# A nanobody against an immunity protein 63 domain: swaps at the interface

The target is an immunity protein 63 domain-containing protein from Pseudomonadota, and the sequence shown may be one domain of it. The binder is a nanobody (VHH). Residues are numbered sequentially along each chain as shown, not by an antibody scheme.

Target sequence: MTKIVQAVNAMISNPDKIKSVVPNGQEFFFIYKDKYKWSILKNEQEDYLLFYYAESMDLDEIINLSNSNWQHLNFIKYAVSEIRTREAAESFSELYTVVSEKAYGIDEMFKDIIADMDEDLPF

Starting binder sequence: QVQLQESGGGLVQAGGSLRLSCAASGSTISVLDMGWYRQAPGKQRELLASINRGGITNYADSVKDRFTISRDNAKNTVYLQINSLKPEDTAVYYCNSFRRDSSPSFEDYWGQGTQVTVSS

A model of the two together, with the target as the first chain:
């Protein structure tokens, strides 16, 4: 199992550490542990791509970069189509789901509704 | 492959306006980062405006009060509205798309350009 797949699995297992999720089309930018800046996307060929940004600039600045500035950005791209393992495909797909659901508040919505099962209010 | 076709250039008097169009084929513009550049003879090509895949726009300071980038996803077309034109705006205007969701490398596509000439 590659280091990136181990890191992705750790992020999936610690969703409360995935913060500042910002959608940009079908790409989601986020911060892990208040420090590590990432984005994840699914392309037209159903490939999952994960970007790690080794930059001091904020996510908002990264999202707003022009094409020429993108080519000078310090980042690493990880693609399932290049790793070519089932583990990478499963892990990247799951991370994409976790991050996209955070962008839309899905986990908080489910937690609020499911808490009705534990409610000890009168009935 | 993405192909880009610019149109809408021409001769215009100072103070006039033009709307440049960039029709894309080979991919939907909703997954592309698009930009407009210009190059005058003997000058470096300069970025004027960009619109990313999420619809966020950016402008060069020199044109932000006069130029507007927009897109129409149904027509797969990006526009540059260029107002209050000056003779120094005379240049070839290029549409560009940048694709960072491809493997193994990024893809960078350019149109052929459209001439804008501003007479005084």
């Amino acid at each position: 199992m590659t280091k990136i797949v181990q890191a992705v699995n750790a992020m999936i297992s610690n969703p409360d550490k995935i913060k500042s999720v910002v959608p940009n089309g079908q790409e989601f930018f986020f911060i892990y542990k208040d420090k590590y800046k990432w984005s994840i996307l699914k392309n037209e060929q159903e490939d999952y791509l994960l970007f790690y940004y080794a930059e001091s600039m904020d996510l908002d600045e990264i999202i707003n970069l022009s094409n020429s500035n993108w080519q000078h950005l310090n980042f690493i791209k990880y693609a399932v189509s290049e790793i070519r393992t089932r583990e990478a495909a499963e892990s990247f797909s799951e991370l994409y789901t976790v991050v996209s659901e955070k962008a839309y508040g899905i986990d908080e919505m489910f937690k609020d509704i499911i808490a009705d099962m534990d409610e000890d209010l009168p009935f | 492959q993405v192909q880009l076709q610019e149109s809408g250039g021409g001769l215009v008097q100072a103070g006039g306006s033009l709307r440049l169009s960039c029709a894309a084929s080979g991919s939907t513009i909703s997954v592309l980062d698009m930009g407009w550049y210009r190059q005058a003879p003997g000058k470096q090509r300069e970025l004027l405006a960009s619109i990313n895949r999420g619809g966020i726009t950016n402008y060069a300071d020199s044109v932000k009060d006069r130029f507007t980038i927009s897109r129409d996803n149904a027509k797969n077309t990006v526009y540059l509205q260029i107002n209050s034109l000056k003779p120094e705006d005379t240049a070839v205007y290029y549409c560009n798309s940048f694709r960072r969701d491809s493997s193994p490398s990024f893809e960078d596509y350019w149109g052929q350009g459209t001439q804008v000439t501003v007479s005084s």

Both the structures and the outcomes described here are computer predictions judged at the binding interface; none is a measurement.

## The site

The modelled site on the target combines strands and helices. The strand side offers polar and acidic residues (Asn24, Glu27, Asn43, Glu44) beside apolar Leu41 and Leu49. The helical side runs from Ile63 to Gln71 and includes Trp70. Phe75, Lys77 and Glu82 complete the surface.

In the starting design, the binder's CDR1 lies near target Glu44, and its CDR2 near Asn24 and the Ile63–Asn64 stretch. CDR3 spans the rest, with binder Arg100 in a salt bridge with Glu27 and binder Phe98 against Asn67, Trp70 and Gln71. This design is the first current lead.

## p.Arg53Lys

This swap is in CDR2, where Arg53 packs on target Asn24. The variant ranks about level with the current lead, which stays unchanged. Lys53 turns to Glu27 instead, packing on it and forming a salt bridge. Both side chains are long and positively charged, which probably explains why the exchange is tolerated.

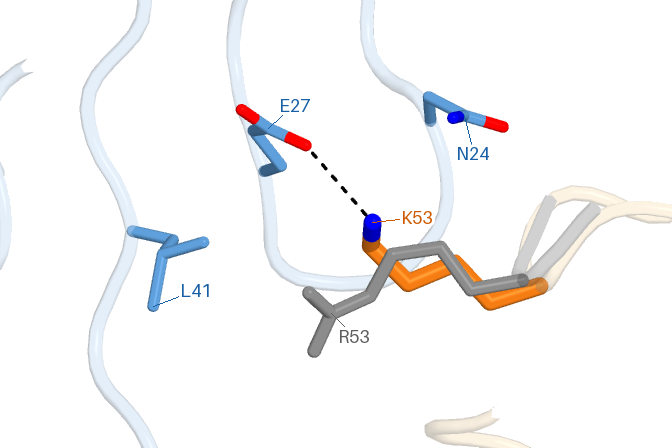
p.Arg53Lys in CDR2, with the old side chain in gray, the new one in orange and target residues Asn24, Glu27 and Leu41 in blue. Each close-up shows one of several predicted models, with close polar atoms joined by dashes; the discussion ignores those that don't recur across predictions.

## p.Arg100Leu/p.Asp101Phe

Two neighbors in CDR3 change together. Arg100 forms the salt bridge with target Glu27 and packs on Trp70; Asp101 packs on Leu41 and Asn43 and makes a backbone hydrogen bond to Asn43. The calculation strongly disfavors the pair, and the lead stands. The variant has no reliable predicted pose, so its new contacts cannot be read. Replacing two charged residues with apolar ones probably suits this polar patch poorly, but the two effects cannot be separated.

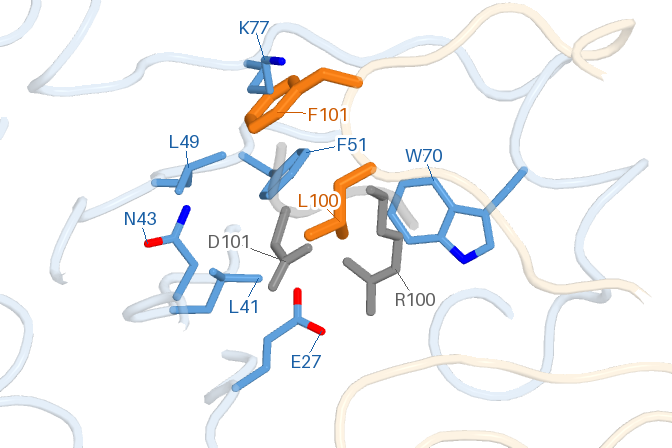
p.Arg100Leu/p.Asp101Phe laid onto the earlier design's pose, near target residues Glu27, Asn43 and Trp70.

## p.Thr28Ser/p.Ser50Asp/p.Phe98Leu

One swap falls in each CDR. Thr28 (CDR1) only grazes target Glu44, Ser50 (CDR2) only grazes Ser66, and Phe98 (CDR3) packs on Asn67, Trp70 and Gln71. The trio ranks higher and becomes the current lead.

Ser28 now makes a backbone hydrogen bond to Glu44. Asp50 packs on Ser66 and Asn67, and its side chain hydrogen-bonds to the backbone of Asn67. Leu98 keeps Asn67 and Gln71 but gives up Trp70. Elsewhere, binder Met34 gains a backbone hydrogen bond to Asn67, while Asn96 loses its own bond to that residue. The new polar contacts at position 50 may contribute, though no single swap can be credited.

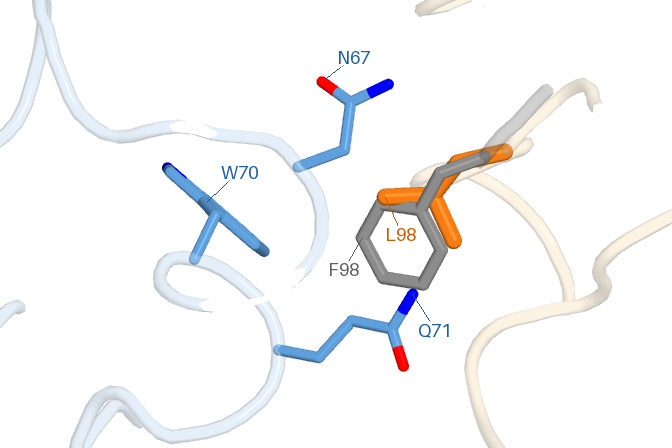
p.Phe98Leu in CDR3, near target residues Asn67, Trp70 and Gln71.

## p.Asp50Tyr/p.Arg100Lys

Asp50, in CDR2, holds the backbone of target Asn67 and packs on Ser66; Arg100, in CDR3, bridges to Glu27 and packs on Trp70. With both replaced, the variant ranks far lower and is not carried forward. No dependable pose is predicted. Lysine preserves the positive charge, so loss of charge at position 100 is not the explanation. Tyrosine is bulkier than aspartate and lacks its negative charge, which may matter, but the pair leaves the cause open.

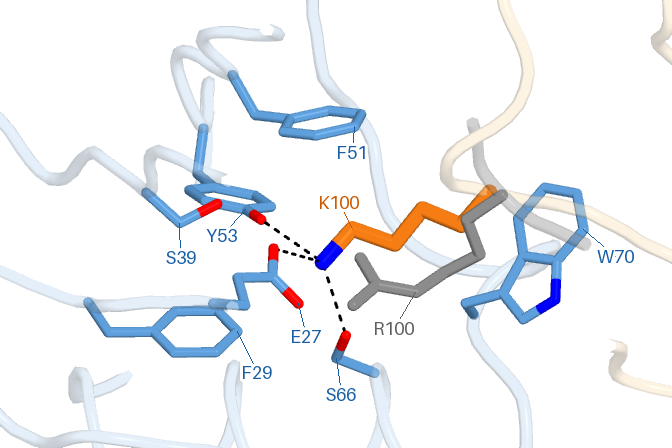
p.Arg100Lys in CDR3, near target residues Glu27, Phe51 and Trp70.

## p.Leu98Asn/p.Pro104Tyr

Both positions are in CDR3. Leu98 packs on target Asn67 and Gln71, whereas Pro104 makes only marginal contact with Lys77 and Glu82. This variant ranks lower, and the lead is kept. Asn98 retains little more than a brush with Asn67, and Tyr104 finds no steady partner. Contacts from binder Arg53 to Asn24 and from Asp101 to Asn43 and Leu49 also disappear. Polar asparagine is probably a weaker packing residue than leucine here, though Tyr104 may share the blame.

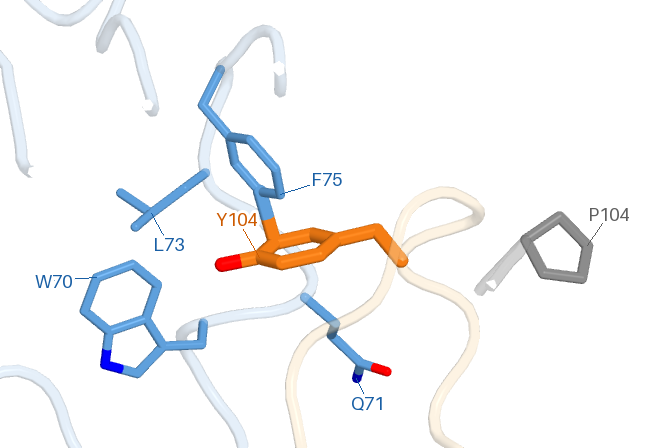
p.Pro104Tyr, with the old binder laid onto the new pose, near target residues Trp70, Gln71, Leu73 and Phe75.

## p.Asn52Tyr/p.Arg53Pro/p.Ser102Gly

Two swaps are in CDR2 and one is in CDR3. The Asn52 side chain hydrogen-bonds to the backbone of target Ile63, Arg53 packs on Asn24, and Ser102 makes a backbone hydrogen bond to Lys77. The trio is expected to hurt badly, so the lead does not change. Its pose is too uncertain to show what replaces those contacts. Tyrosine is much larger than asparagine and may not fit the same space, but any of the three could be responsible.

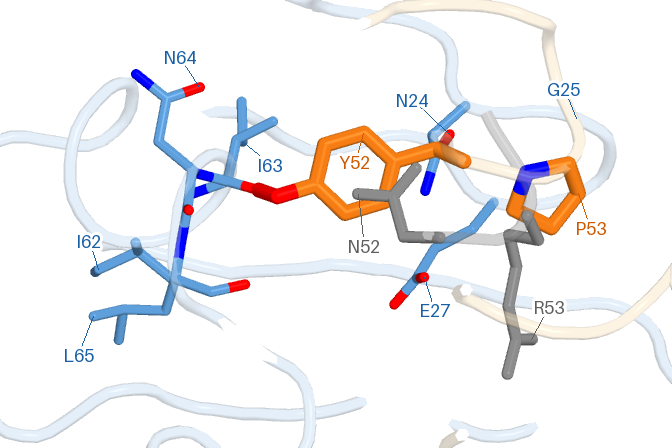
p.Asn52Tyr/p.Arg53Pro in CDR2, near target residues Asn24, Glu27, Ile63 and Asn64.

## p.Ser103Asn

Ser103, in CDR3, hydrogen-bonds to target Glu82. Swapping it alone leaves the ranking essentially where it was, and the lead keeps its serine. Asn103 makes only slight contact with Lys77 and Glu82. The hydrogen bond to Glu82 therefore seems to add little to the predicted binding.

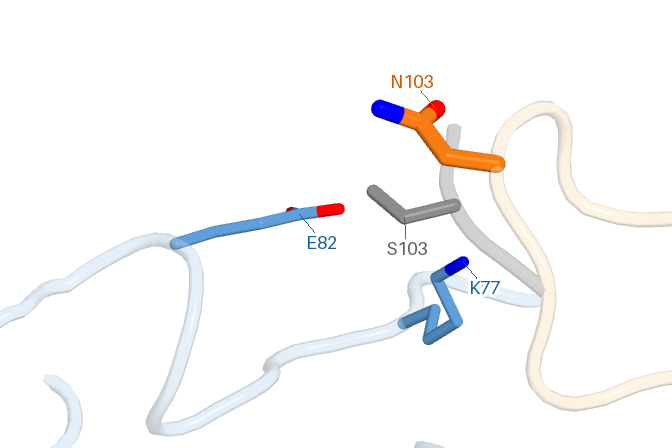
p.Ser103Asn in CDR3, near target residues Lys77 and Glu82.

## p.Arg100Ser

Here Arg100 changes alone. In the lead it forms the salt bridge with target Glu27 and packs on Trp70. The variant ranks far lower and is dropped. Ser100 has no steady contact with the target. Binder Ser27 and Val31 also lose Glu44, and Arg53 loses Asn24, while Ser103 gains a backbone hydrogen bond to Lys77. Serine is short and uncharged, so it likely cannot replace either the salt bridge or the packing.

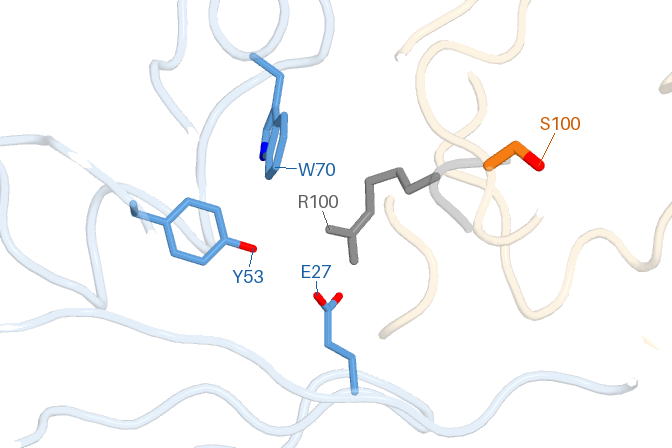
p.Arg100Ser in CDR3, near target residues Glu27, Tyr53 and Trp70.

## p.Asp33Gln/p.Asn52Ile

Asp33, in CDR1, lightly touches target Asn67, while Asn52, in CDR2, hydrogen-bonds to the backbone of Ile63. The calculation disfavors this pair by a wide margin, and the lead remains. No trustworthy pose emerges. Isoleucine's side chain cannot form the hydrogen bond that asparagine makes, a plausible part of the loss, but the share due to Gln33 is unknown.

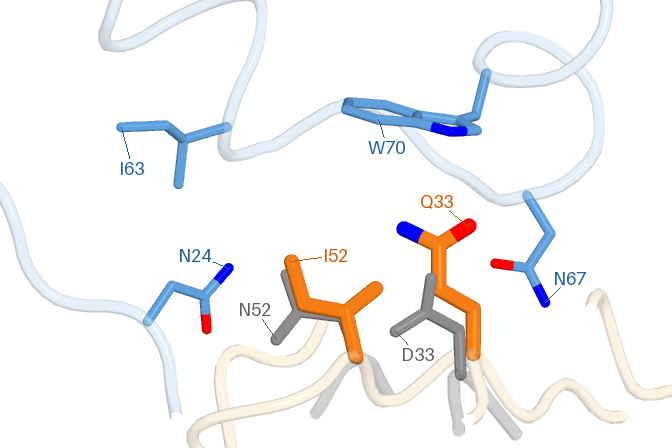
p.Asp33Gln/p.Asn52Ile, near target residues Asn24, Ile63, Asn67 and Trp70.

## p.Ser103Pro

Position 103 of CDR3 changes again, from the same serine hydrogen-bonded to target Glu82. The result is again roughly level, and the lead is retained. Pro103 packs on Glu82 without the hydrogen bond. Nearby, binder Asp101 trades its hydrogen bond to Asn43 for a backbone one and moves its packing from Leu49 to Leu41. As with asparagine, losing the polar contact at Glu82 appears to cost little.

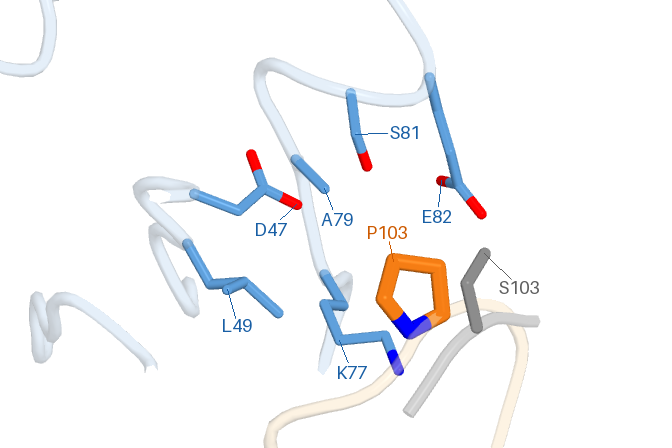
p.Ser103Pro in CDR3, near target residues Leu49, Lys77 and Glu82.

## p.Arg53Asp/p.Ile56Phe/p.Arg100Glu

In CDR2, Arg53 packs on target Asn24 and Ile56 on Ile63 and Asn64. In CDR3, Arg100 bridges to Glu27. Changing all three sends the variant far down the ranking, and the lead is unaffected. The predicted pose is unreliable. Glutamate at position 100 would put a negative charge where the lead pairs a positive one with Glu27, so repulsion is a likely contributor, though not a proven sole cause.

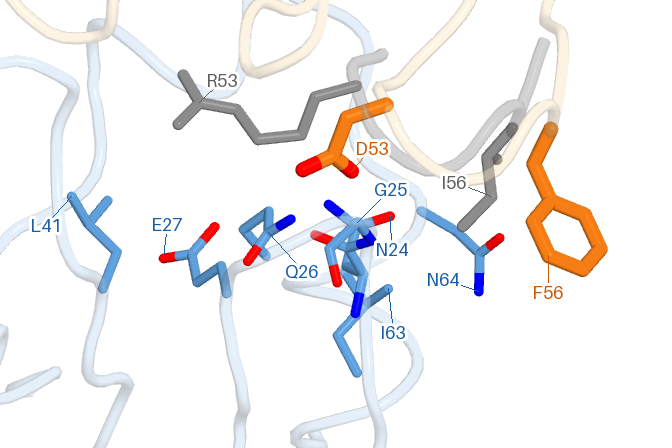
p.Arg53Asp/p.Ile56Phe laid onto the earlier design's pose, near target residues Asn24, Glu27, Ile63 and Asn64.

## p.Asp33His/p.Arg100Gly/p.Ser102Asp

Asp33 (CDR1) skims target Asn67, Arg100 (CDR3) holds Glu27 and Trp70, and Ser102 (CDR3) makes a backbone hydrogen bond to Lys77. Together these swaps are expected to hurt greatly, and none is kept.

The binder shifts on the target. His33 packs on Trp70, while Gly100 and Asp102 only skim Phe75. Binder Arg53 picks up a salt bridge with Glu27, along with contacts to Phe51 and Tyr53, but the CDR1 contacts to Glu44 vanish. Glycine has no side chain to replace arginine's, and the new bridge from Arg53 does not appear to compensate.

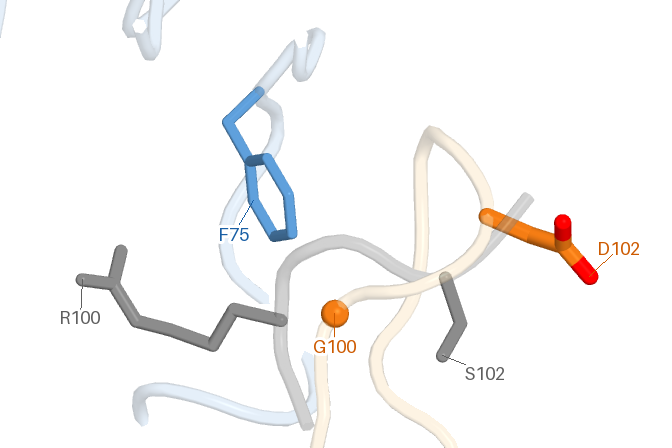
p.Arg100Gly/p.Ser102Asp, with the old binder laid onto the new pose, near target residue Phe75.

## p.Val31Arg

Val31, in CDR1, packs on target Glu44. This single swap ranks about the same, so valine stays in the lead. Arg31 gains a salt bridge with Glu44, hydrogen bonds to Gln26 and the backbone of Lys42, and packing on Asn43. However, binder Ser27 and Ser28 lose their hydrogen bonds to Glu44. The added charge pairing is probably offset by these losses.

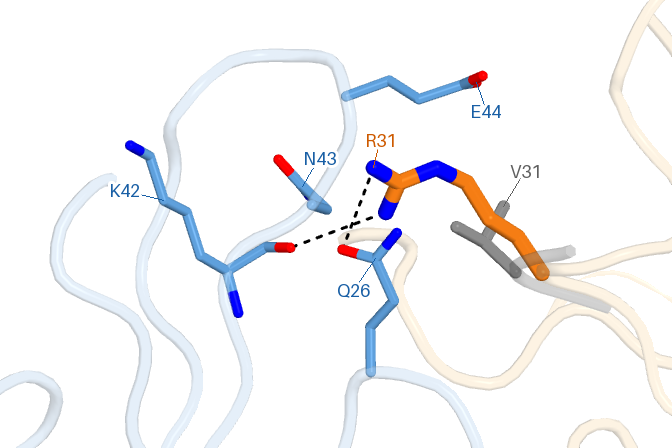
p.Val31Arg in CDR1, near target residues Gln26, Lys42, Asn43 and Glu44.

## p.Ser105Arg/p.Phe106Leu

Two adjacent CDR3 residues change. Ser105 barely reaches target Lys77, while Phe106 packs on Trp70, Gln71 and Phe75. The pair is favored by the calculation and becomes the current lead. The Arg105 side chain hydrogen-bonds to the backbone of Trp70 and Leu73 and packs on Phe75; its own backbone bonds to Lys77. Leu106 keeps Gln71 and Phe75 but not Trp70. Arginine's longer, polar side chain likely explains the added contacts, though the benefit belongs to the pair.

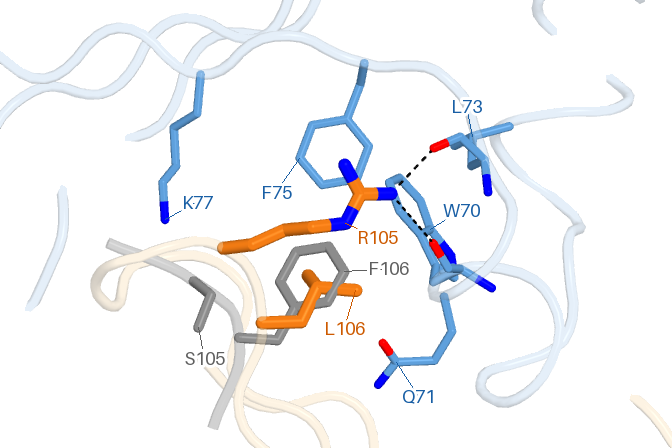
p.Ser105Arg/p.Phe106Leu in CDR3, near target residues Trp70, Gln71, Leu73, Phe75 and Lys77.

## p.Asp50Ser/p.Gly54His

Both residues are in CDR2. Asp50 packs on target Ser66 and Asn67 and bonds to the backbone of Asn67; Gly54 makes a backbone hydrogen bond to Asn24. The variant ranks far below the lead, which is retained. Its pose cannot be relied on. Serine at position 50 was present in the starting design, which did have a readable pose, so the bulk of His54 in place of glycine may be important. The pair does not settle it.

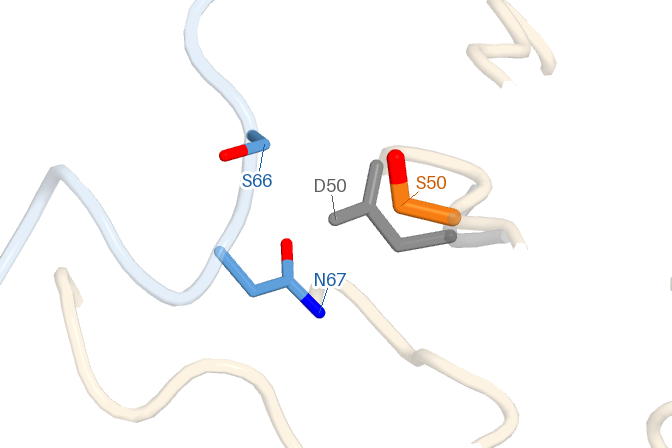
p.Asp50Ser laid onto the earlier design's pose, near target residues Ser66 and Asn67.

## p.Val31Ser

Position 31 of CDR1 changes alone, again from the valine that packs on target Glu44. Serine ranks higher and enters the current lead. Ser31 still packs on Glu44, so the listed contacts do not explain the gain. A small polar side chain may simply suit an acidic neighbor better than an apolar one.

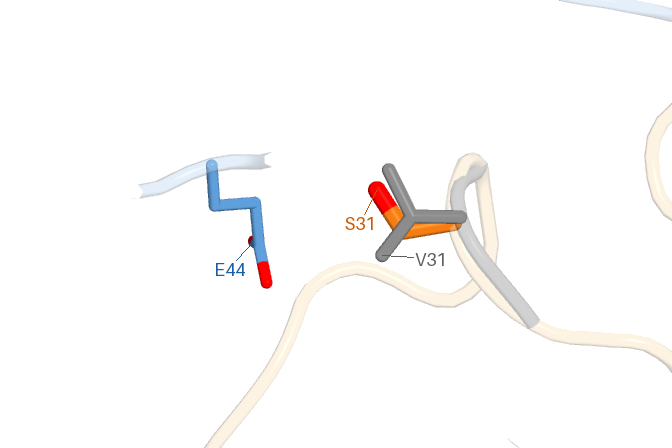
p.Val31Ser in CDR1, near target residue Glu44.

## p.Ser28Arg/p.Ser31Tyr/p.Leu98Ile

Ser28 and Ser31, in CDR1, both contact target Glu44, the first through a backbone hydrogen bond. Leu98, in CDR3, packs on Asn67 and Trp70. The three swaps together leave the ranking much as before, and the lead keeps its own residues. Arg28 retains the backbone bond and also packs on Glu44; Tyr31 spreads over Gln26, Asn43 and Glu44. Ile98 loses Trp70, and binder Leu106 loses Phe75. Larger CDR1 side chains may gain contact that is cancelled by weaker packing in CDR3.

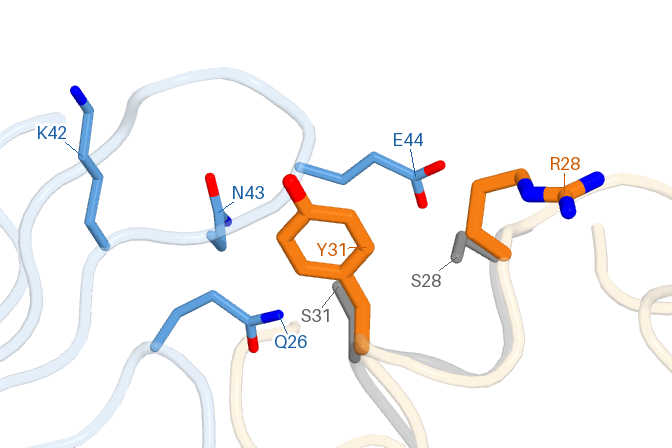
p.Ser28Arg/p.Ser31Tyr in CDR1, near target residues Gln26, Lys42, Asn43 and Glu44.

## p.Asp101Ser/p.Pro104Thr

Both swaps are in CDR3. Asp101 hydrogen-bonds to target Asn43 and packs on Asn43 and Leu49, while Pro104 barely meets Lys77. The variant ranks far lower and is rejected. No clear pose is predicted. Serine is shorter than aspartate and uncharged, so it may fail to hold Asn43, but Thr104 could also contribute.

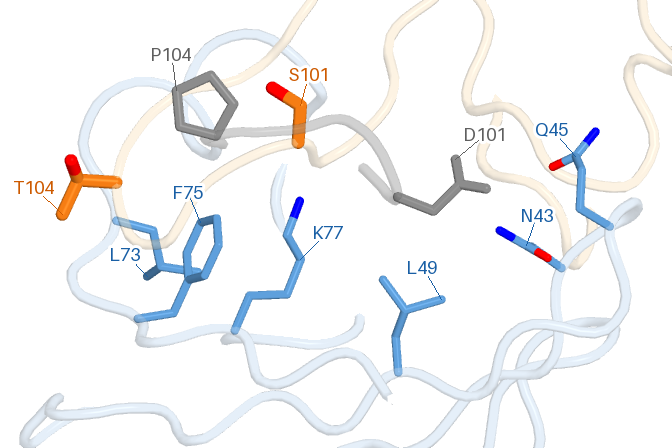
p.Asp101Ser/p.Pro104Thr laid onto the earlier design's pose, near target residues Asn43, Leu49, Phe75 and Lys77.

## The best design

The best design overall is the lead set by p.Val31Ser. It also carries p.Thr28Ser, p.Ser50Asp, p.Phe98Leu, p.Ser105Arg and p.Phe106Leu, and it ranks far higher than the starting design.

Final binder sequence: QVQLQESGGGLVQAGGSLRLSCAASGSSISSLDMGWYRQAPGKQRELLADINRGGITNYADSVKDRFTISRDNAKNTVYLQINSLKPEDTAVYYCNSLRRDSSPRLEDYWGQGTQVTVSS

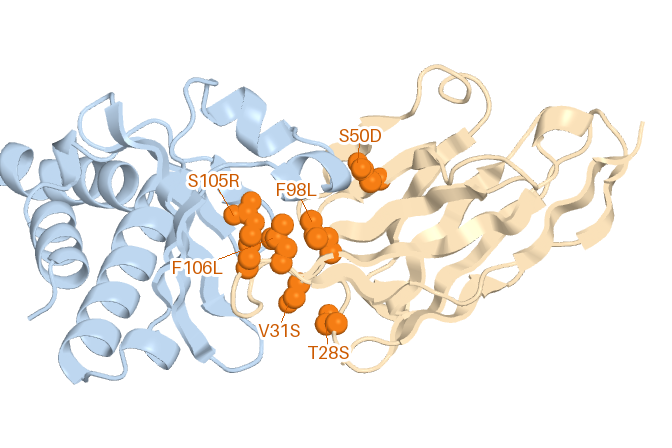
The whole final complex, with the target in pale blue, the binder in pale orange and the side chains that differ from the start as orange spheres.

## What this target wants from a binder

The predictions favor an arginine at binder position 100, facing target Glu27 and Trp70. Serine there is strongly disfavored on its own. Leucine, lysine, glutamate and glycine appear only in combinations that also fall far, so even lysine is a doubtful substitute.

Around this anchor, polar side chains of the right size seem to matter. Asp50 meets the backbone of Asn67, Asn52 meets the backbone of Ile63, and Asp101 meets Asn43. Every variant that replaces one of these lead residues drops far, but always alongside other swaps, so their individual weights remain uncertain. Gly54, close to Asn24, is best left small, with the same caution.

Near Glu44, a small serine at position 31 is favored over valine. Arginine offers no gain over valine, and tyrosine, tested with other swaps, none over serine. Toward Trp70, Gln71 and Phe75, the calculation favors leucine at 98 and 106 with arginine at 105, all judged in groups; asparagine at 98 belongs to a pair that ranks lower.

Some positions are forgiving. Ser103 accepts asparagine or proline, and Arg53 accepts lysine, with little change. The main things to avoid are losing the arginine at position 100, placing negative charge opposite Glu27, and assuming that more contacts mean a better predicted binder.